# Editing an antibody against a Eubacterium nuclease-domain protein

Our target is a Eubacterium protein containing a Phage-Barnase-EndoU-ColicinE5/D-RelE like nuclease 3 domain. The site we will look at spans helices, strands and loops, mixing charged side chains with aromatic ones.

Here is the target: MVDFNKMIKAGEYLPEFNLVTQSNLPCGPIYQSKGLRVHIEKRHPDCLAYLPHISEMLEFPDYIGKNPKEPNSIEIVKHYDANIMVAIKLDLKNDYLFIASLYAISDGKLKKHLNSGRLKPVCSLSLDLDAFFEKPYNESIKE

And here is our starting antibody Fv: VH: QVQLVQSGAELKKPGSSVKVSCKASGYDFIFYYINWVKQAPGQGLEWIGRIRPYRNEIHYNQDFKDKATLTVDKSTNTAYMELSSLRSEDTAVYYCARSDISSFEDWGQGTLVTVSS VL: DIQMTQSPSTLSASVGDRVTITCKASENIELTLSWYQQKPGKAPKLLIYGVSKLHTGVPSRFSGSGSGTDFTLTISSLQPDDFATYYCGQYSGFKFTFGQGTKVEVK

Predicted starting complex, target first:
Amino acid sequence: MVDFNKMIKAGEYLPEFNLVTQSNLPCGPIYQSKGLRVHIEKRHPDCLAYLPHISEMLEFPDYIGKNPKEPNSIEIVKHYDANIMVAIKLDLKNDYLFIASLYAISDGKLKKHLNSGRLKPVCSLSLDLDAFFEKPYNESIKE
Amino acid sequence: QVQLVQSGAELKKPGSSVKVSCKASGYDFIFYYINWVKQAPGQGLEWIGRIRPYRNEIHYNQDFKDKATLTVDKSTNTAYMELSSLRSEDTAVYYCARSDISSFEDWGQGTLVTVSS
Amino acid sequence: DIQMTQSPSTLSASVGDRVTITCKASENIELTLSWYQQKPGKAPKLLIYGVSKLHTGVPSRFSGSGSGTDFTLTISSLQPDDFATYYCGQYSGFKFTFGQGTKVEVK
Repeated sequence: MVDFNKMIKAGEYLPEFNLVTQSNLPCGPIYQSKGLRVHIEKRHPDCLAYLPHISEMLEFPDYIGKNPKEPNSIEIVKHYDANIMVAIKLDLKNDYLFIASLYAISDGKLKKHLNSGRLKPVCSLSLDLDAFFEKPYNESIKE
Repeated sequence: QVQLVQSGAELKKPGSSVKVSCKASGYDFIFYYINWVKQAPGQGLEWIGRIRPYRNEIHYNQDFKDKATLTVDKSTNTAYMELSSLRSEDTAVYYCARSDISSFEDWGQGTLVTVSS
Repeated sequence: DIQMTQSPSTLSASVGDRVTITCKASENIELTLSWYQQKPGKAPKLLIYGVSKLHTGVPSRFSGSGSGTDFTLTISSLQPDDFATYYCGQYSGFKFTFGQGTKVEVK
């Protein structure tokens, strides 16, 4: 059995995330292990400074999407000076969501994902879905 | 050449309100936070809140949530802070400051708001 | 809320001195600590972000260090331009908090 008392709750997976991504992941807590910091330090050291902001990124994402090659996952992006992607996956064995990865993507890759529809701009999360896609995304992305 | 230019000093009576402006230039206005910081005479710095124009993403210091209202006008690249129900303890210099993550990289020149009867 | 306590409150120093300012957090904090310099009648300006990273244009005599709850700003050889008030600041829980300030003044 997974001991959730030994994990950090990073945020909440909202029904709106399923709606936007057309996914069916369980709504509720998103966890990270204490080992995530060590992995980011080793694999993505330039991104270590963003680790304390994961909860903010989950609550106020700029873009949400789904990697078509990764079932049972979603991704969110926050556009700081760098475009920080946070990958969220379902642990199928224990039925909980966790932060699988945190890394930077280039402005070019962000633009590619927006143009393809893999990532979508997030409007204010509300019941009015038409406002959701109002923001111009291409004019705000650095080349 | 990021610039934040604030509106001029204000002299106000208790119970009134004031709206301070912060005009931004030299960067992509919608993707950075504009923070507001209070400095009472002879005192330290106190964070009021911040707004990111991209989605009207607003974070308030709990102590100021009933005092300050943050807005932006994207067409003029201008952020505003309105202080309501002014009292003498609201006398301070108010700064706007731009941030990306969690540090205030660029600051306006400050706006003195004086509340006296 | 996380409280940030600076020491000393006031420090008298001479040009050429090594100056050390300490900032202590009431709880462990992440890599979100920054340092600011403010001169009378002027806005603060960023010196150090991410605990130890120099902001663009800041002289190399400034350095930051620390972890957990204890953080330090060091000026290796004080210059006339360095007489000012210094603040630490940190961000967590959607709230920014500053230390109370340290005034570095002429001995």

Every structure and outcome here is a computed best guess, and none is measured. Antibody residues carry VH or VL, target residues carry no prefix, and numbering runs sequentially along each chain.

## VH F31L + VH E57D

With VH F31L + VH E57D, predicted binding is severely impaired. In the starting design, VH F31 rests against H79, while VH E57 touches F60 and pairs with K78. The candidate has no reliable pose. A shorter acid might miss K78, but we cannot separate the edits.

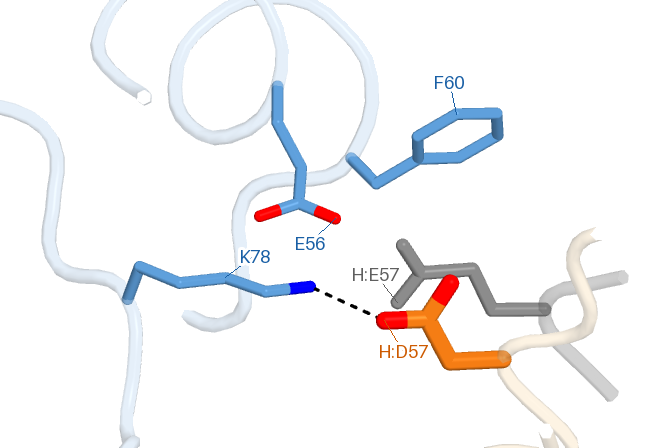
VH E57D near E56, F60 and K78, with the old side chain gray, the new one orange and the target blue. Only one of the repeated predictions is pictured each time, with dashes for its possible hydrogen bonds; only those that persist from model to model count as bonds in the text.

## VL E30Y

VL E30Y is predicted to be strongly affinity-lowering. The glutamate forms a salt bridge with R37, and with tyrosine there, the complex cannot be placed with confidence. Losing the charge is a plausible cause.

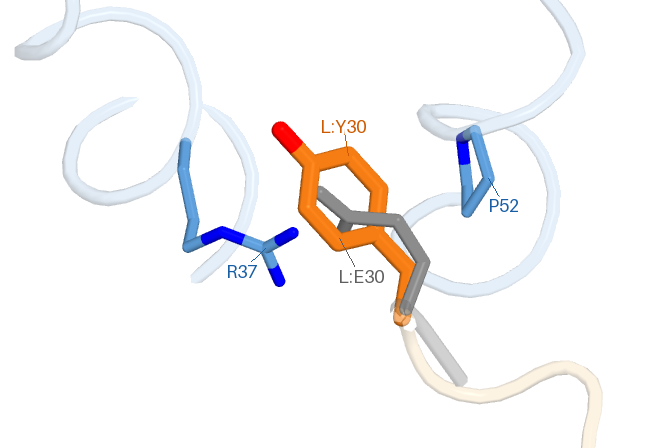
VL E30Y near R37 and P52, overlaid on the earlier pose.

## VH I101F

VH I101F is expected to outperform the best design so far, still our starting antibody. Isoleucine touches Y50 and H53; phenylalanine keeps both and reaches Y80 and D81, so the broad ring probably fills this aromatic patch better. Elsewhere, VL Y91 gains a hydrogen bond to E56 as VH Y33 loses its own, and VH Y32 leaves D81. We carry this edit forward.

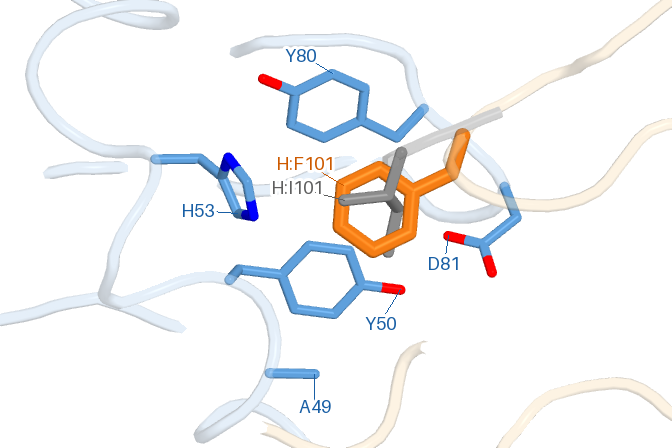
VH I101F among Y50, H53, Y80 and D81.

## VH R55N + VL T32N

With VH R55N + VL T32N, modelled binding improves. VH R55 gives up its salt bridge to D62 and its contacts with P61 and V122, leaving an asparagine hydrogen-bonded to D62.

VL T32 has no steady partner, whereas VL N32 hydrogen-bonds to H53 and the A49 backbone, as suits an amide that can both donate and accept. The VL Y91 backbone also bonds to H53, and VL F94 reaches S55. Either edit could be responsible, and we keep both.

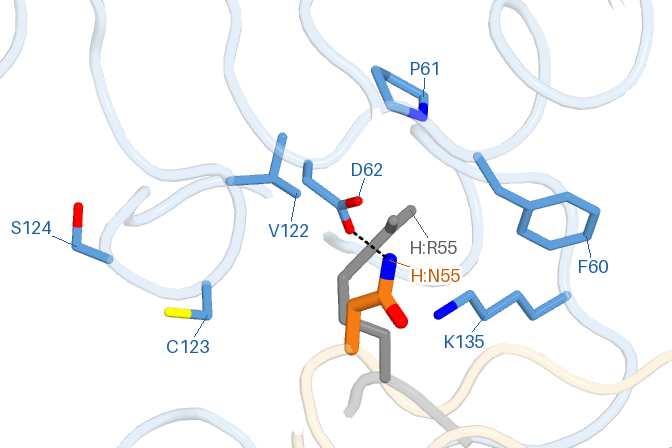
VH R55N near P61, D62 and V122.

## VH R52H + VH F101I

VH R52H + VH F101I is computed to lower affinity sharply. We remove the arginine that pairs with D62 and the ring that now spans A49, Y50, H53, Y80 and D81. No dependable pose emerges. Isoleucine has already fared worse than phenylalanine here, so the histidine's share is unclear.

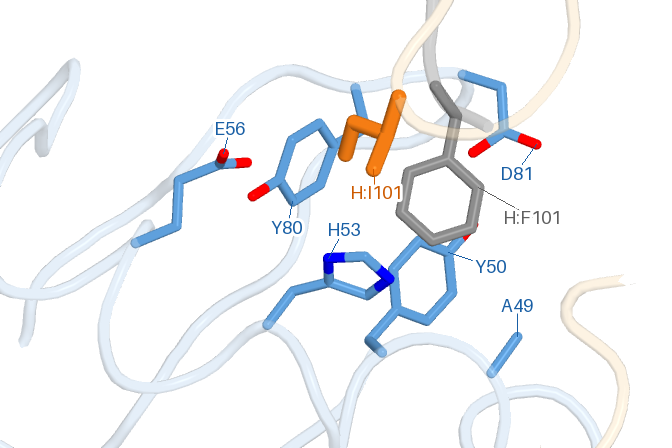
VH F101I near Y50, H53 and Y80, overlaid on the earlier pose.

## VH E57W + VL E30Q

VH E57W + VL E30Q is predicted to fall far behind the best design so far. These glutamates pair with K78 and R37, respectively, and neither replacement is charged. That may explain the loss, though the pose is too uncertain to show new contacts.

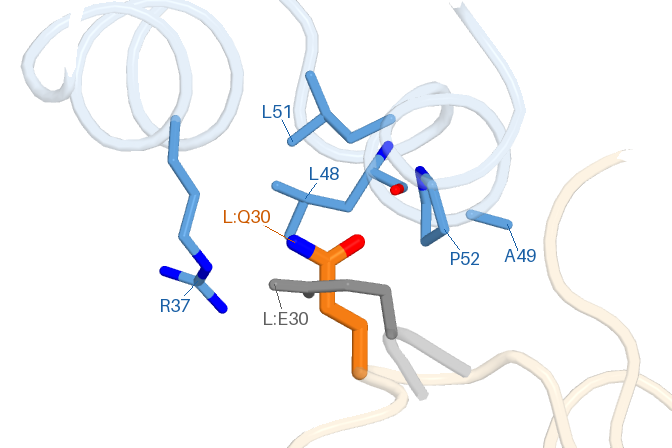
VL E30Q near R37, L48 and P52, overlaid on the earlier pose.

## VH N56G + VL E30G

Under VH N56G + VL E30G, expected binding is greatly impaired. VH N56 has no stable target contact, but VL E30 holds R37 and lies against L48 and P52. Glycine removes both side chains and may loosen the loops, though we have no trustworthy pose to inspect.

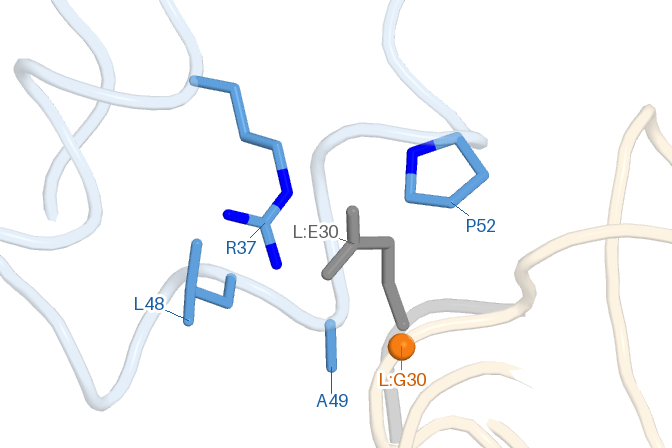
VL E30G near R37, L48 and P52, overlaid on the earlier pose.

## VH F101A + VL E30Y

VH F101A + VL E30Y comes out as strongly affinity-lowering in the prediction. The placement is again uncertain. Presumably a methyl group cannot cover the patch around Y50 and Y80, while tyrosine gives up the charge pairing with R37.

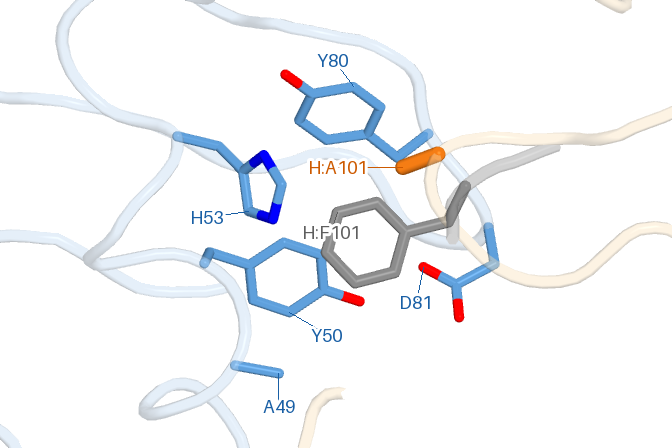
VH F101A near Y50, H53 and Y80, overlaid on the earlier pose.

## VL E30Y

VL E30Y alone, now on our edited antibody, is predicted to perform worse than the best design so far. This time we can see the contacts: tyrosine hydrogen-bonds to R37 and leans on R37, L51 and P52. That apparently does not repay the lost salt bridge, and VL N32 also loses its bond to H53.

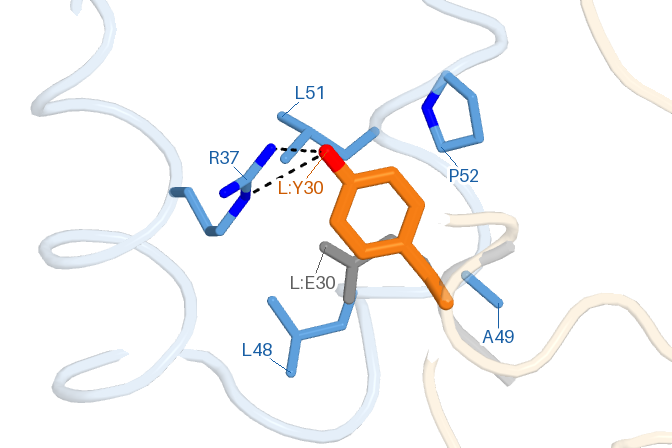
VL E30Y beside R37, L51 and P52.

## VL N32W

With VL N32W, computed binding is badly impaired. Tryptophan lies against A49 and Y50 but makes neither of the asparagine's hydrogen bonds. VL E30 also leaves P52, and the VL Y91 backbone loses its bond to H53. This spot seems to need a compact polar group more than bulk.

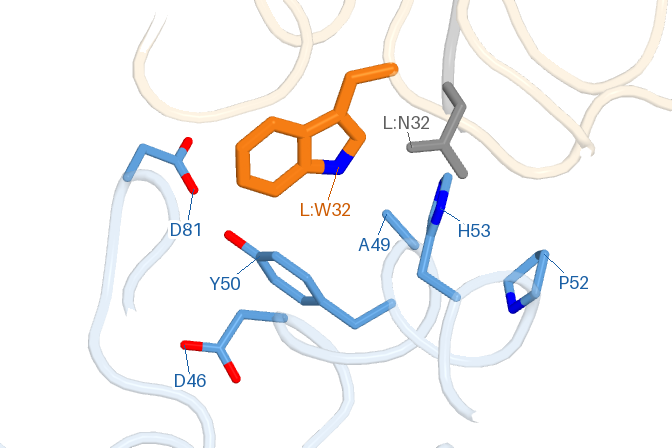
VL N32W beside A49, Y50 and H53.

## VL N28T + VL Y91L

VL N28T + VL Y91L is expected to lower affinity greatly. VL N28 only grazes R37, and threonine finds no lasting contact. Leucine still touches H53 but loses the hydrogen bonds VL Y91 makes to H53 and E56, along with its packing against E56. That looks like the larger cost, although neither edit is tested alone.

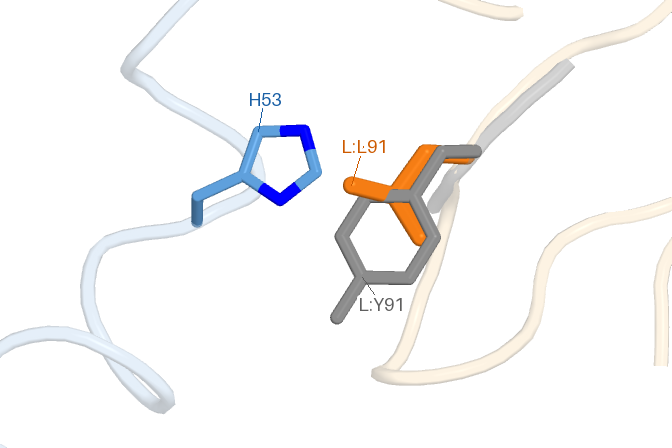
VL Y91L beside H53, with the old binder overlaid on the new pose.

## VH F31R + VL S92T

VH F31R + VL S92T is predicted to perform better than the best design so far. By now VH F31 has no steady contact, whereas the long, polar arginine hydrogen-bonds to Y63. VL S92 only brushes P52 and H53, and threonine, with its extra methyl, settles against P52. Either contact could help, and both edits go forward.

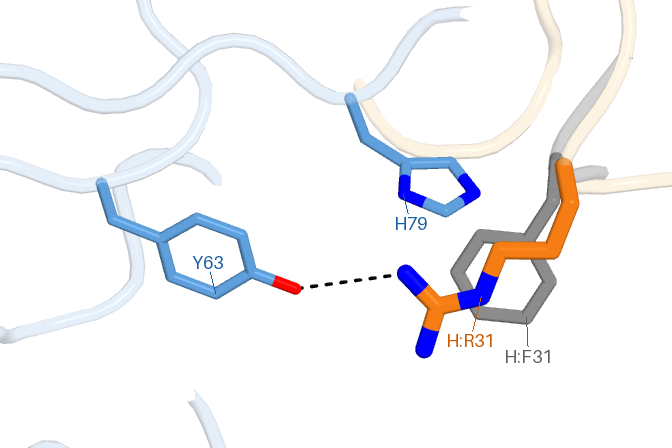
VH F31R near Y63 and H79.

## VH R52E + VH D100N

With VH R52E + VH D100N, predicted binding is severely impaired. VH R52 pairs with D62, despite sitting near the positive K78, and VH D100 touches D81. The candidate yields no convincing pose. An acid facing D62 would plausibly be repelled, but the asparagine may contribute too.

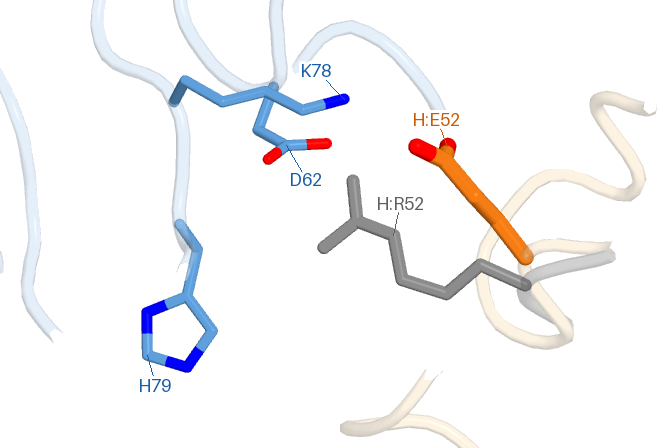
VH R52E near D62, K78 and H79, overlaid on the earlier pose.

## VH F101R + VL E30Y

VH F101R + VL E30Y is modelled as strongly affinity-lowering. Arginine keeps the ring's contacts with Y50, H53 and Y80, even adding a hydrogen bond to H53 and a salt bridge to D81. But it leaves A49, tyrosine loses R37, the pose shifts, and VL N32 loses its bond to H53. Attractive new contacts need not make a better interface.

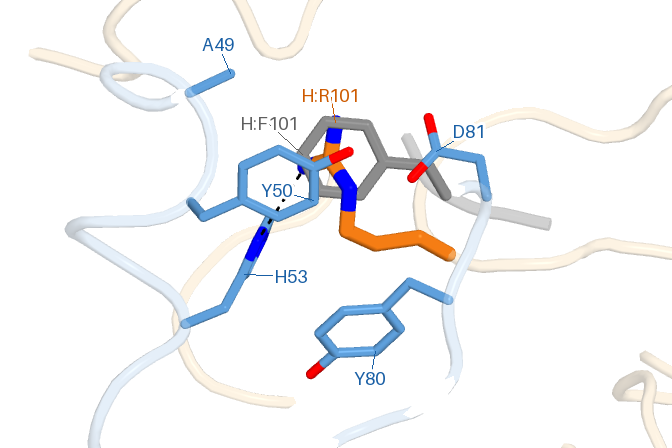
VH F101R among Y50, H53, Y80 and D81.

## VL E30Q + VL N32S

VL E30Q + VL N32S is expected to perform far worse than the best design so far. Glutamine keeps P52 but reduces the R37 salt bridge to a hydrogen bond. Serine, perhaps too short, holds neither A49 nor H53. Elsewhere, VH R31 moves from Y63 to H79, VH Y54 bonds to the V122 backbone, and VL T92 leaves P52.

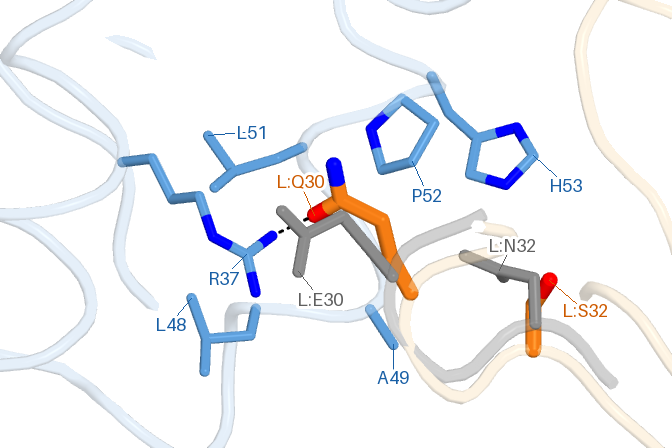
VL E30Q + VL N32S near R37, A49, P52 and H53.

## VH R31K + VL E30Y

Under VH R31K + VL E30Y, computed binding is impaired. Lysine keeps the positive charge but trades the Y63 hydrogen bond for contact with F132. Tyrosine spreads over R37, L48, L51 and P52 without a salt bridge. The added packing seemingly cannot replace those polar interactions.

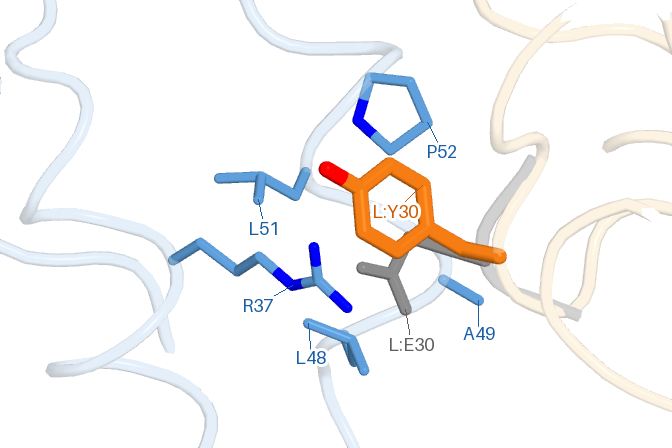
VL E30Y near R37, L48, L51 and P52, with the old binder overlaid on the new pose.

## VH F31R + VH R55N + VH I101F + VL T32N + VL S92T

These edits together give our best design, which has a confidently modelled interface and is predicted to be far better than the start.

Here is its sequence: VH: QVQLVQSGAELKKPGSSVKVSCKASGYDFIRYYINWVKQAPGQGLEWIGRIRPYNNEIHYNQDFKDKATLTVDKSTNTAYMELSSLRSEDTAVYYCARSDFSSFEDWGQGTLVTVSS VL: DIQMTQSPSTLSASVGDRVTITCKASENIELNLSWYQQKPGKAPKLLIYGVSKLHTGVPSRFSGSGSGTDFTLTISSLQPDDFATYYCGQYTGFKFTFGQGTKVEVK

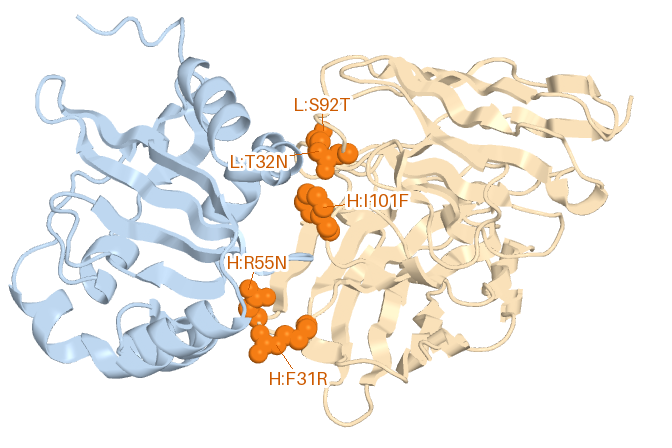
The whole final complex, with the target pale blue, the binder pale orange and the changed side chains as orange spheres.

So what does this target want? The predictions favor an aromatic ring at VH 101 against Y50, H53 and Y80. Nearby, they favor an asparagine at VL 32 bonding to A49 and H53, and a tyrosine at VL 91 engaging H53 and E56.

They also favor matched charges, most clearly VL E30 with R37. VH R52 with D62 and VH E57 with K78 look valuable too, though they are edited only in combination. The same caution applies to VL Y91, the hydrogen bonds from VH R31 and VH N55, and the packing of VL T92. VH R50 pairs with E56 and VL F94 rests on F60, but neither is tested.

The predictions argue against neutralizing VL E30 or putting bulk at VL 32, and, less directly, against shrinking VL N32 or VH F101 or disturbing the VH salt bridges.